Designing a minibinder against a DUF1566 domain-containing protein

The binder covers a patch of strands and adjoining loops on a DUF1566 domain-containing protein from Oxalobacteraceae. This surface mixes aromatic and aliphatic side chains with histidines and aspartates.

Target sequence: MLLGVDGEKDQHIILLPGQATGVTWMDAIAFAVRAGGELPTRREQSLLFANLKREFEQRYYWSSEQHSALSDFAWGQSFSNGDQSIGHKGDVFRARAVRRLPI

Starting binder, 87 residues: SAAADKIREAFGDTEKVDELLRLMDEWLERRGLRLEFVGDEVEFNPDDGFARAPVKLFRLDKPGAAPAPFKLKINPKRNEMFLAAPN

Modelled complex:
């Protein structure tokens, strides 16, 4: 699946198959690497919600981004409504992987 | 606080609002954080049913650190709260 990226670099964002359930932030990163990709950024999660939200459960999914000041927290997104919020890195949520290809 | 009063007025269920705010405070306290509302401005969005209020989080174990700003989003009918980017 391909998404156009509006931003700093032109890339296709490919949503990889499979998901993790019940993973901490570090385990979500490890899952994404094993799937052959990375966790999406918050910007990519916004694009995924706008274009591919039916490919997600209506749950909170980890992003790749840490909070700049609260190092024990990372960002994620609810795919029920697209809202982005922090979660504690030790809490368990869902994860999906993306890959990026240059245009 | 005045912001909490506006949230109670927006939903009318003061007991549920207070329970959610208490749960947020407890969740944060377990992680060494305290939440304060910034002023008394509260926006209710009827499209999604959430009230939104600016807040900041203080680190209890690092006195003098700048507090981190957030937007508290709360919907007692859905039993949901979030700490979102301040926009």
């Amino acid at each position: 699946m391909l998404l156009g990226v509006d931003g700093e670099k032109d890339q296709h964002i490919i949503l990889l198959p499979g998901q993790a359930t019940g993973v901490t932030w570090m385990d979500a990163i490890a899952f994404a690497v094993r799937a052959g990709g990375e966790l999406p950024t918050r910007r990519e999660q916004s694009l995924l919600f706008a274009n591919l939200k039916r490919e997600f459960e209506q749950r909170y999914y980890w992003s790749s981004e840490q909070h700049s000041a609260l190092s024990d927290f990372a960002w994620g997104q609810s795919f029920s409504n697209g809202d982005q919020s922090i979660g504690h890195k030790g809490d368990v949520f869902r994860a999906r992987a993306v890959r990026r290809l240059p245009i | 606080s005045a912001a909490a009063d506006k949230i109670r007025e927006a939903f009318g269920d003061t007991e549920k609002v207070d329970e959610l705010l208490r749960l947020m405070d407890e969740w944060l306290e377990r992680r060494g954080l305290r939440l304060e509302f910034v002023g008394d401005e509260v926006e209710f969005n009827p499209d999604d049913g959430f009230a939104r209020a600016p807040v900041k989080l203080f680190r209890l174990d690092k006195p003098g650190a700048a507090p981190a700003p957030f937007k508290l989003k709360i919907n007692p009918k859905r039993n949901e709260m979030f700490l979102a980017a301040p926009n």

All structures and binding changes here are computed, and none is measured. Each round edits the baseline, the best design so far. Residues belong to the binder unless marked as the target's.

Problem 1. Phe70, on strand 4, nestles against the target's His67, Leu70, Trp75 and Ile86. Could F70I weaken the interaction?

Solution. Yes, it is predicted to weaken it greatly. The variant has no reliable placement, perhaps because isoleucine cannot span the patch the ring covers. The baseline stays.

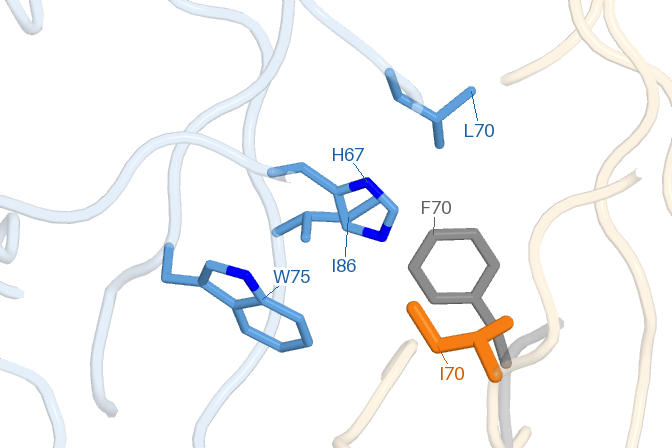
F70I is shown with the old side chain gray, the new one orange and the target's His67, Leu70, Trp75 and Ile86 blue. Here and below, any dashes link polar atoms that lie close in one sampled model; the text follows the consensus of the predictions, so the two can differ.

Problem 2. On strand 3, Leu57 grazes the target's Leu70 and Arg59 rests against it. Classify the effect of L57W with R59L on affinity: enhancing, neutral or detrimental?

Solution. Strongly detrimental, by prediction, so neither is kept. No convincing complex emerges, and either edit could be responsible.

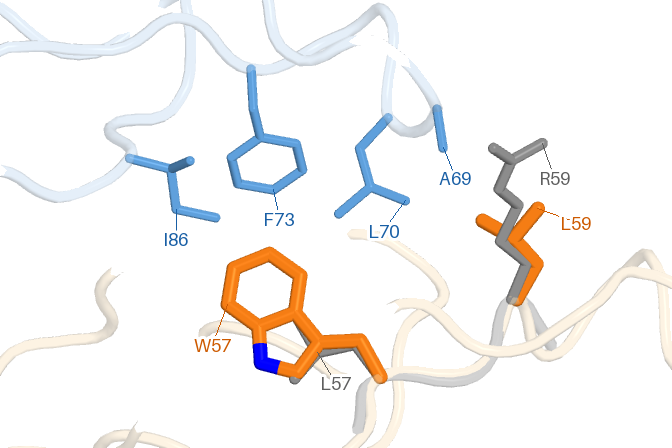
L57W and R59L are overlaid on the earlier pose near the target's Ala69, Leu70, Phe73 and Ile86.

Problem 3. Arg59 lies along the target's Leu70. For binding, is R59A an upgrade or a downgrade?

Solution. A large predicted downgrade, and it is dropped. The pose becomes uncertain, suggesting that arginine's long side chain supplies packing that a methyl group cannot.

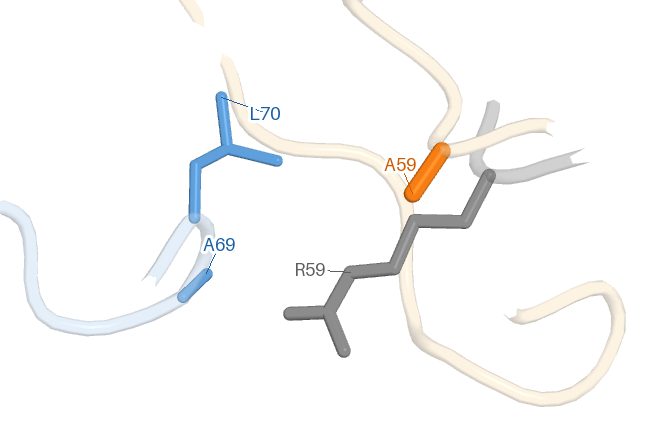
R59A appears beside the target's Ala69 and Leu70.

Problem 4. Trp27, on helix 2, contacts the target's Phe73, and Arg59 its Leu70. Characterise the binding outcome of W27V with R59I.

Solution. Predicted binding is severely impaired, and the baseline holds. No dependable pose remains. Both shorter side chains may fail to reach their partners.

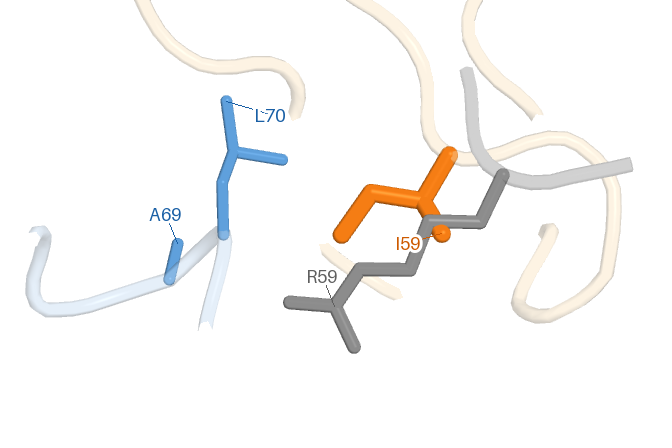
R59I appears beside the target's Ala69 and Leu70.

Problem 5. Arg59 meets the target's Leu70, while loop residue Arg78 brushes the target's Ser80. Could R59V with R78N weaken the interaction?

Solution. Yes, a large loss is expected, and both are discarded. The placement is again unreliable. Given round 3, losing Arg59 could be explanation enough.

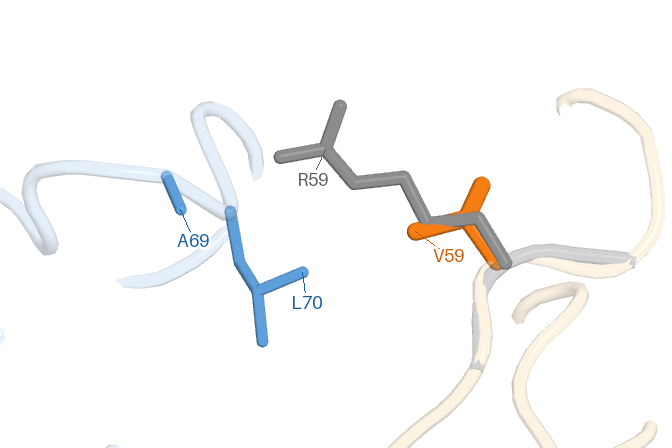
R59V is overlaid on the earlier pose by the target's Ala69 and Leu70.

Problem 6. Phe70 bridges the target's His67, Leu70, Trp75 and Ile86. Is F70A enhancing, neutral or detrimental for affinity?

Solution. Highly detrimental in the prediction, so Phe70 stays. The binder cannot be placed with confidence, plausibly because removing the ring leaves a hydrophobic gap.

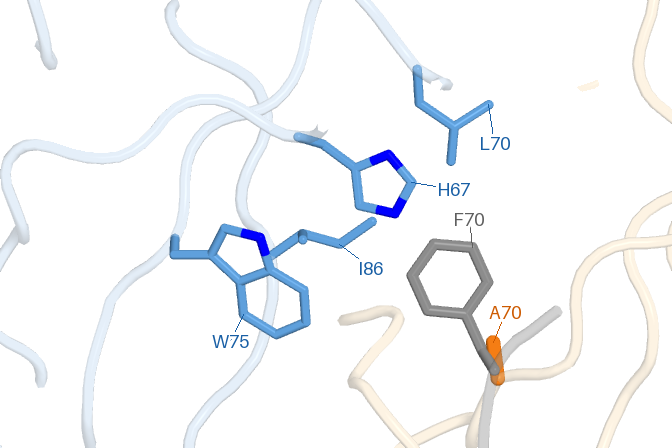
F70A is shown among the target's His67, Leu70, Trp75 and Ile86.

Problem 7. Trp27 leans on the target's Phe73. Is W27Y an upgrade or a downgrade for binding?

Solution. A large predicted upgrade, and the new baseline. Tyr27 hydrogen-bonds to the target's His88 backbone and to its Asp91, also packing against the latter. Neither position 27 nor Arg31 now packs against the target's Phe73. The bonds that tyrosine's hydroxyl makes possible probably outweigh that loss.

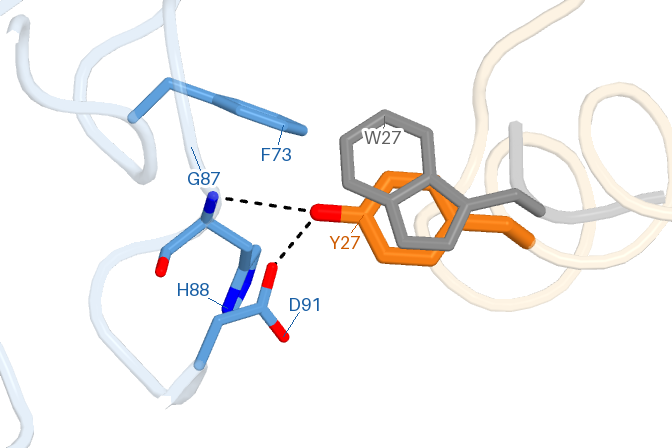
W27Y is shown with the target's Phe73, Gly87, His88 and Asp91.

Problem 8. Phe70 now touches the target's His67, Leu70 and Ile86, and Lys73, also on strand 4, forms a salt bridge with the target's Asp83. Characterise the outcome of F70L with K73F.

Solution. Computed binding is greatly impaired, and neither is kept. There is no trustworthy pose. Losing the ring and losing the charge may both contribute.

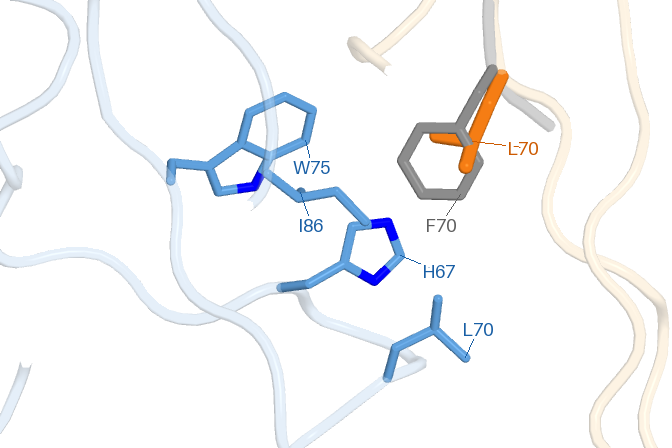
F70L is overlaid on the earlier pose among the target's His67, Leu70, Trp75 and Ile86.

Problem 9. Arg31, on helix 2, contacts the target's His88 and pairs with its Asp91. Phe70 covers the target's His67, Leu70 and Ile86. Could R31A with F70W weaken the interaction?

Solution. Yes, sharply, by prediction, so the baseline stands. With no reliable pose, a lost salt bridge and an oversized ring are both possible causes.

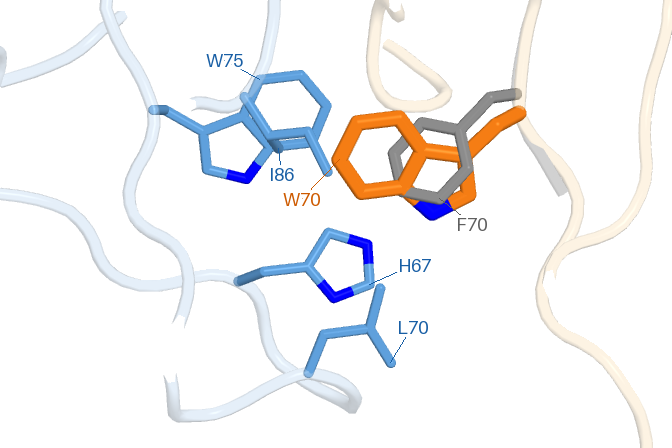
F70W is overlaid on the earlier pose among the target's His67, Leu70, Trp75 and Ile86.

Problem 10. Arg31 engages the target's His88 and Asp91, and Leu57 skims its Leu70. Classify R31D with L57K: enhancing, neutral or detrimental?

Solution. Very detrimental to modelled affinity, and both are dropped. The placement is uncertain. Asp31 might repel the target's Asp91, and Lys57 may bring charge into a hydrophobic spot.

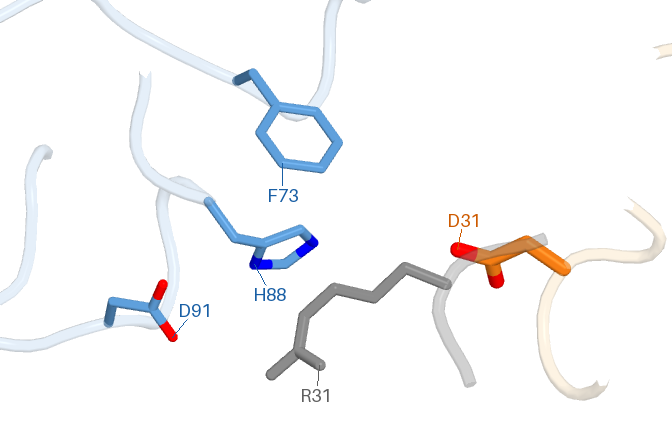
R31D is overlaid on the earlier pose near the target's Phe73, His88 and Asp91.

Problem 11. Arg52, on strand 3, forms a salt bridge with the target's Asp83, and Ala68, on strand 4, touches the target's Leu70. Is R52L with A68V an upgrade or a downgrade?

Solution. A predicted upgrade, and both enter the baseline. Leu52 makes no lasting contact, while Val68 still meets the target's Leu70. Tyr27 and Arg31 gain packing against the target's Phe73, and Lys73 against its Asp83. Valine's extra bulk may improve the fit, though neither edit is tested alone.

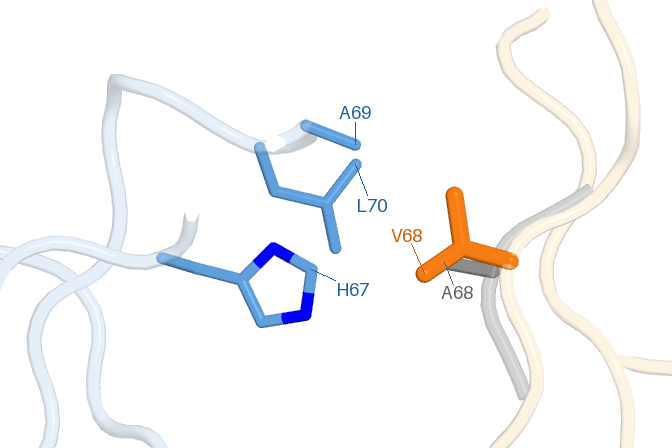
A68V appears with the target's His67, Ala69 and Leu70.

Problem 12. Lys73 lies against the target's Asp83 and pairs with its charge. Characterise the binding outcome of K73A.

Solution. Predicted binding is badly impaired, so Lys73 stays. Ala73 has no stable contact, and Tyr27 loses its packing with the target's Phe73, although Phe82 settles against the target's Ser85. With Arg52 already gone, removing the remaining salt bridge to that aspartate probably explains the cost.

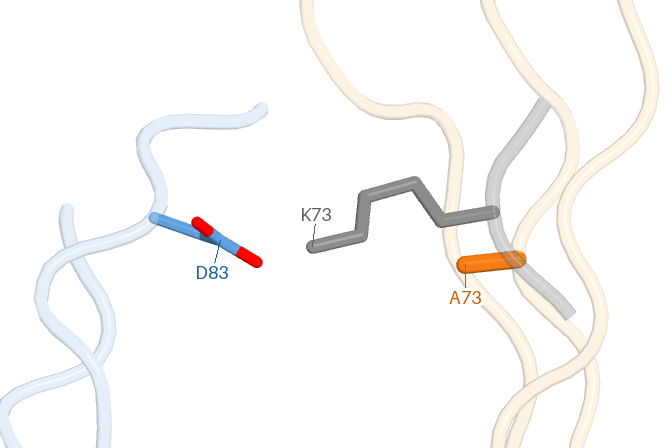
K73A is shown beside the target's Asp83.

Problem 13. Ala85, in a loop, sits against the target's Trp75. Could A85W weaken the interaction?

Solution. Yes, a steep decline is predicted, and it is rejected. Trp85 still touches the target's Trp75, but Tyr27 loses its packing with the target's Phe73. The bulky ring may shift the binder.

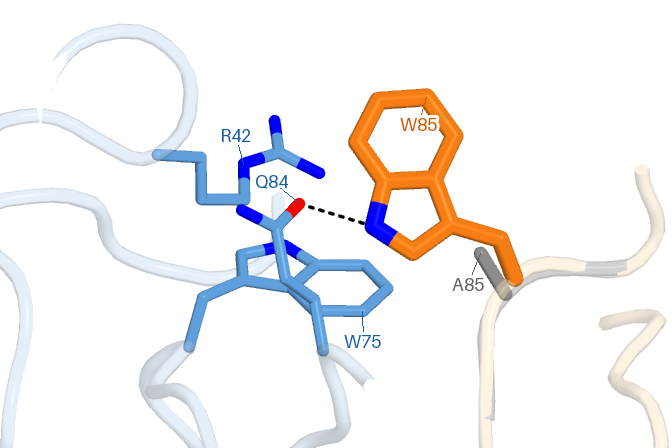
A85W appears with the target's Arg42, Trp75 and Gln84.

Problem 14. Leu57 makes glancing contact with the target's Leu70. Is L57V enhancing, neutral or detrimental for affinity?

Solution. About neutral, as computed, and the baseline keeps Leu57. Val57 makes the same faint contact, suggesting that this marginal position tolerates a smaller hydrophobic residue.

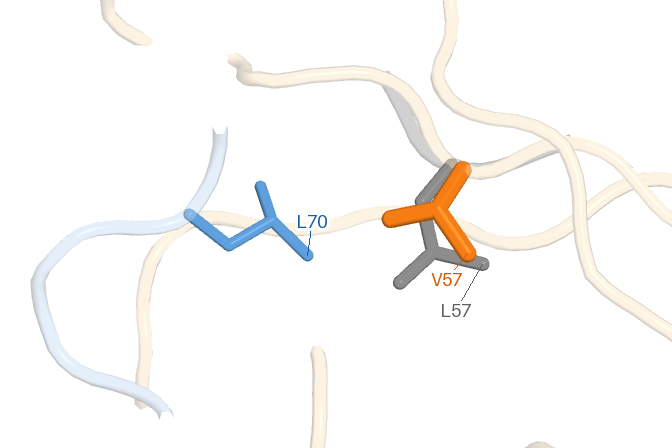
L57V is shown beside the target's Leu70.

Problem 15. Ala84, on strand 5, brushes the target's Gln84 and Ser85, and Ala85 contacts its Trp75. Is A84S with A85I an upgrade or a downgrade?

Solution. A major predicted downgrade, so both alanines remain. Ser84 keeps the light contacts, Ile85 meets the target's Trp75 and Gln84, and Asp48 is no longer close to the target's like-charged Asp83. These contacts do not explain the loss, though crowding at position 85 would fit round 13.

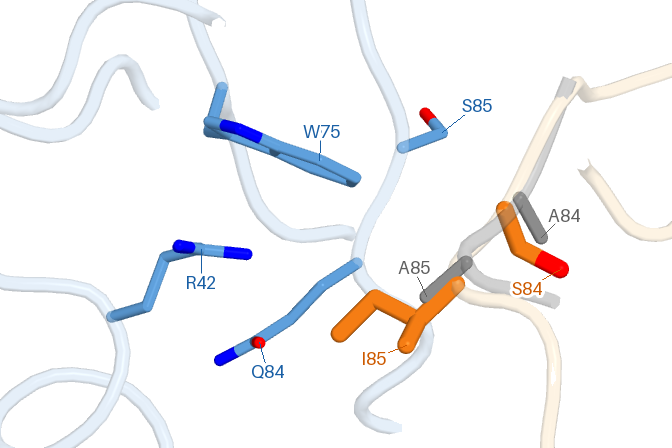
A84S and A85I appear with the target's Arg42, Trp75, Gln84 and Ser85.

Problem 16. Loop residue Gly12 has no consistent target contact, whereas Phe70 meets the target's His67, Leu70 and Ile86. Characterise the outcome of G12K with F70V.

Solution. Modelled binding is heavily impaired, and the baseline holds. Neither new residue keeps in touch with the target. The missing ring is the likelier cause, as in rounds 1 and 6.

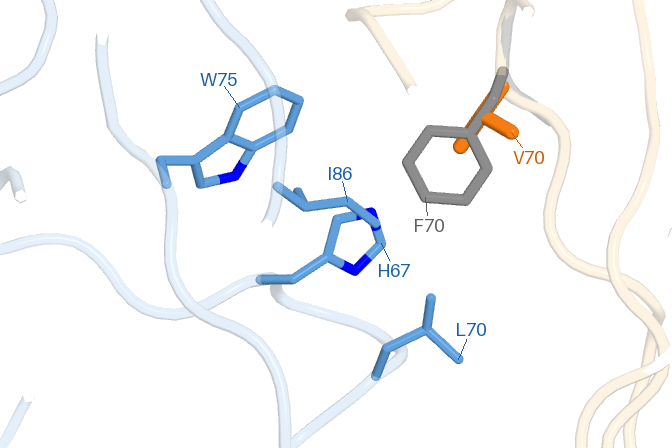
F70V is shown among the target's His67, Leu70, Trp75 and Ile86.

Problem 17. Leu52 has no steady partner on the target, and Phe82, on strand 5, grazes the target's Ser85. Could L52R with F82A weaken the interaction?

Solution. Unlikely; the pair is predicted to strengthen it and is carried forward. Arg52 regains its salt bridge with the target's Asp83, while Ala82 lightly touches the target's Tyr60 and Ser85. The restored charge pair is a plausible reason, but trimming Phe82 may also help.

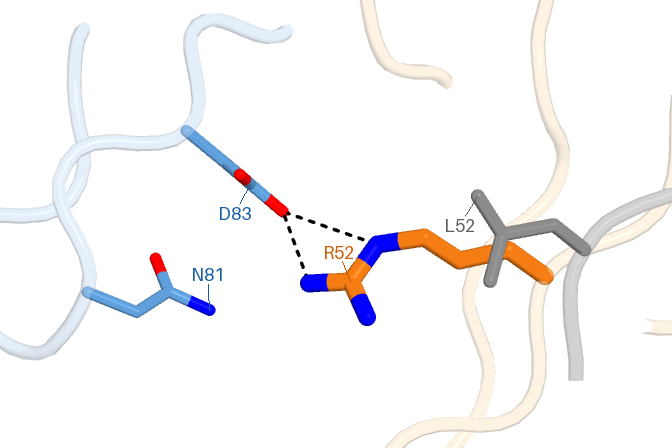
L52R appears with the target's Asn81 and Asp83.

The best design overall comes from round 17. It differs from the start by W27Y, A68V and F82A, and is predicted to bind far better, with a confidently modelled interface.

Final binder: SAAADKIREAFGDTEKVDELLRLMDEYLERRGLRLEFVGDEVEFNPDDGFARAPVKLFRLDKPGAAPVPFKLKINPKRNEMALAAPN

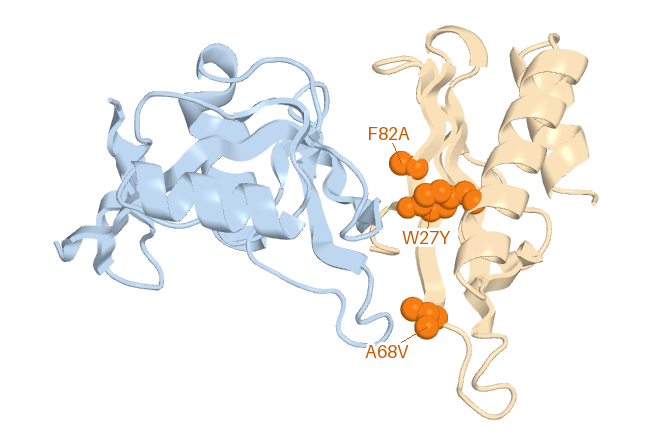
The final complex shows the target in pale blue and the binder in pale orange, with side chains that differ from the start as orange spheres.

The predictions favor a hydrophobic centre built on Phe70, which covers the target's His67, Leu70 and Ile86. Val68 and the long Arg59 also lie against the target's Leu70, and Arg59 hydrogen-bonds to the target's Ala69 backbone. Leu83 and Ala85 make backbone-to-backbone hydrogen bonds with the target's Ile86 and Gln84, respectively.

Around that centre, they favor polar partners for the target's aspartates: Tyr27 and Arg31 for its Asp91, and positively charged Lys73 and probably Arg52 for its Asp83. Tyr27, Arg31 and Leu33 also cover the target's Phe73. Position 57 accepts leucine or valine, and alanine suffices at 82. The predictions argue against replacing Phe70 or Arg59, removing the charge of Lys73 or enlarging Ala85. Replacing Arg31 also looks unfavorable, though that evidence comes only from paired edits.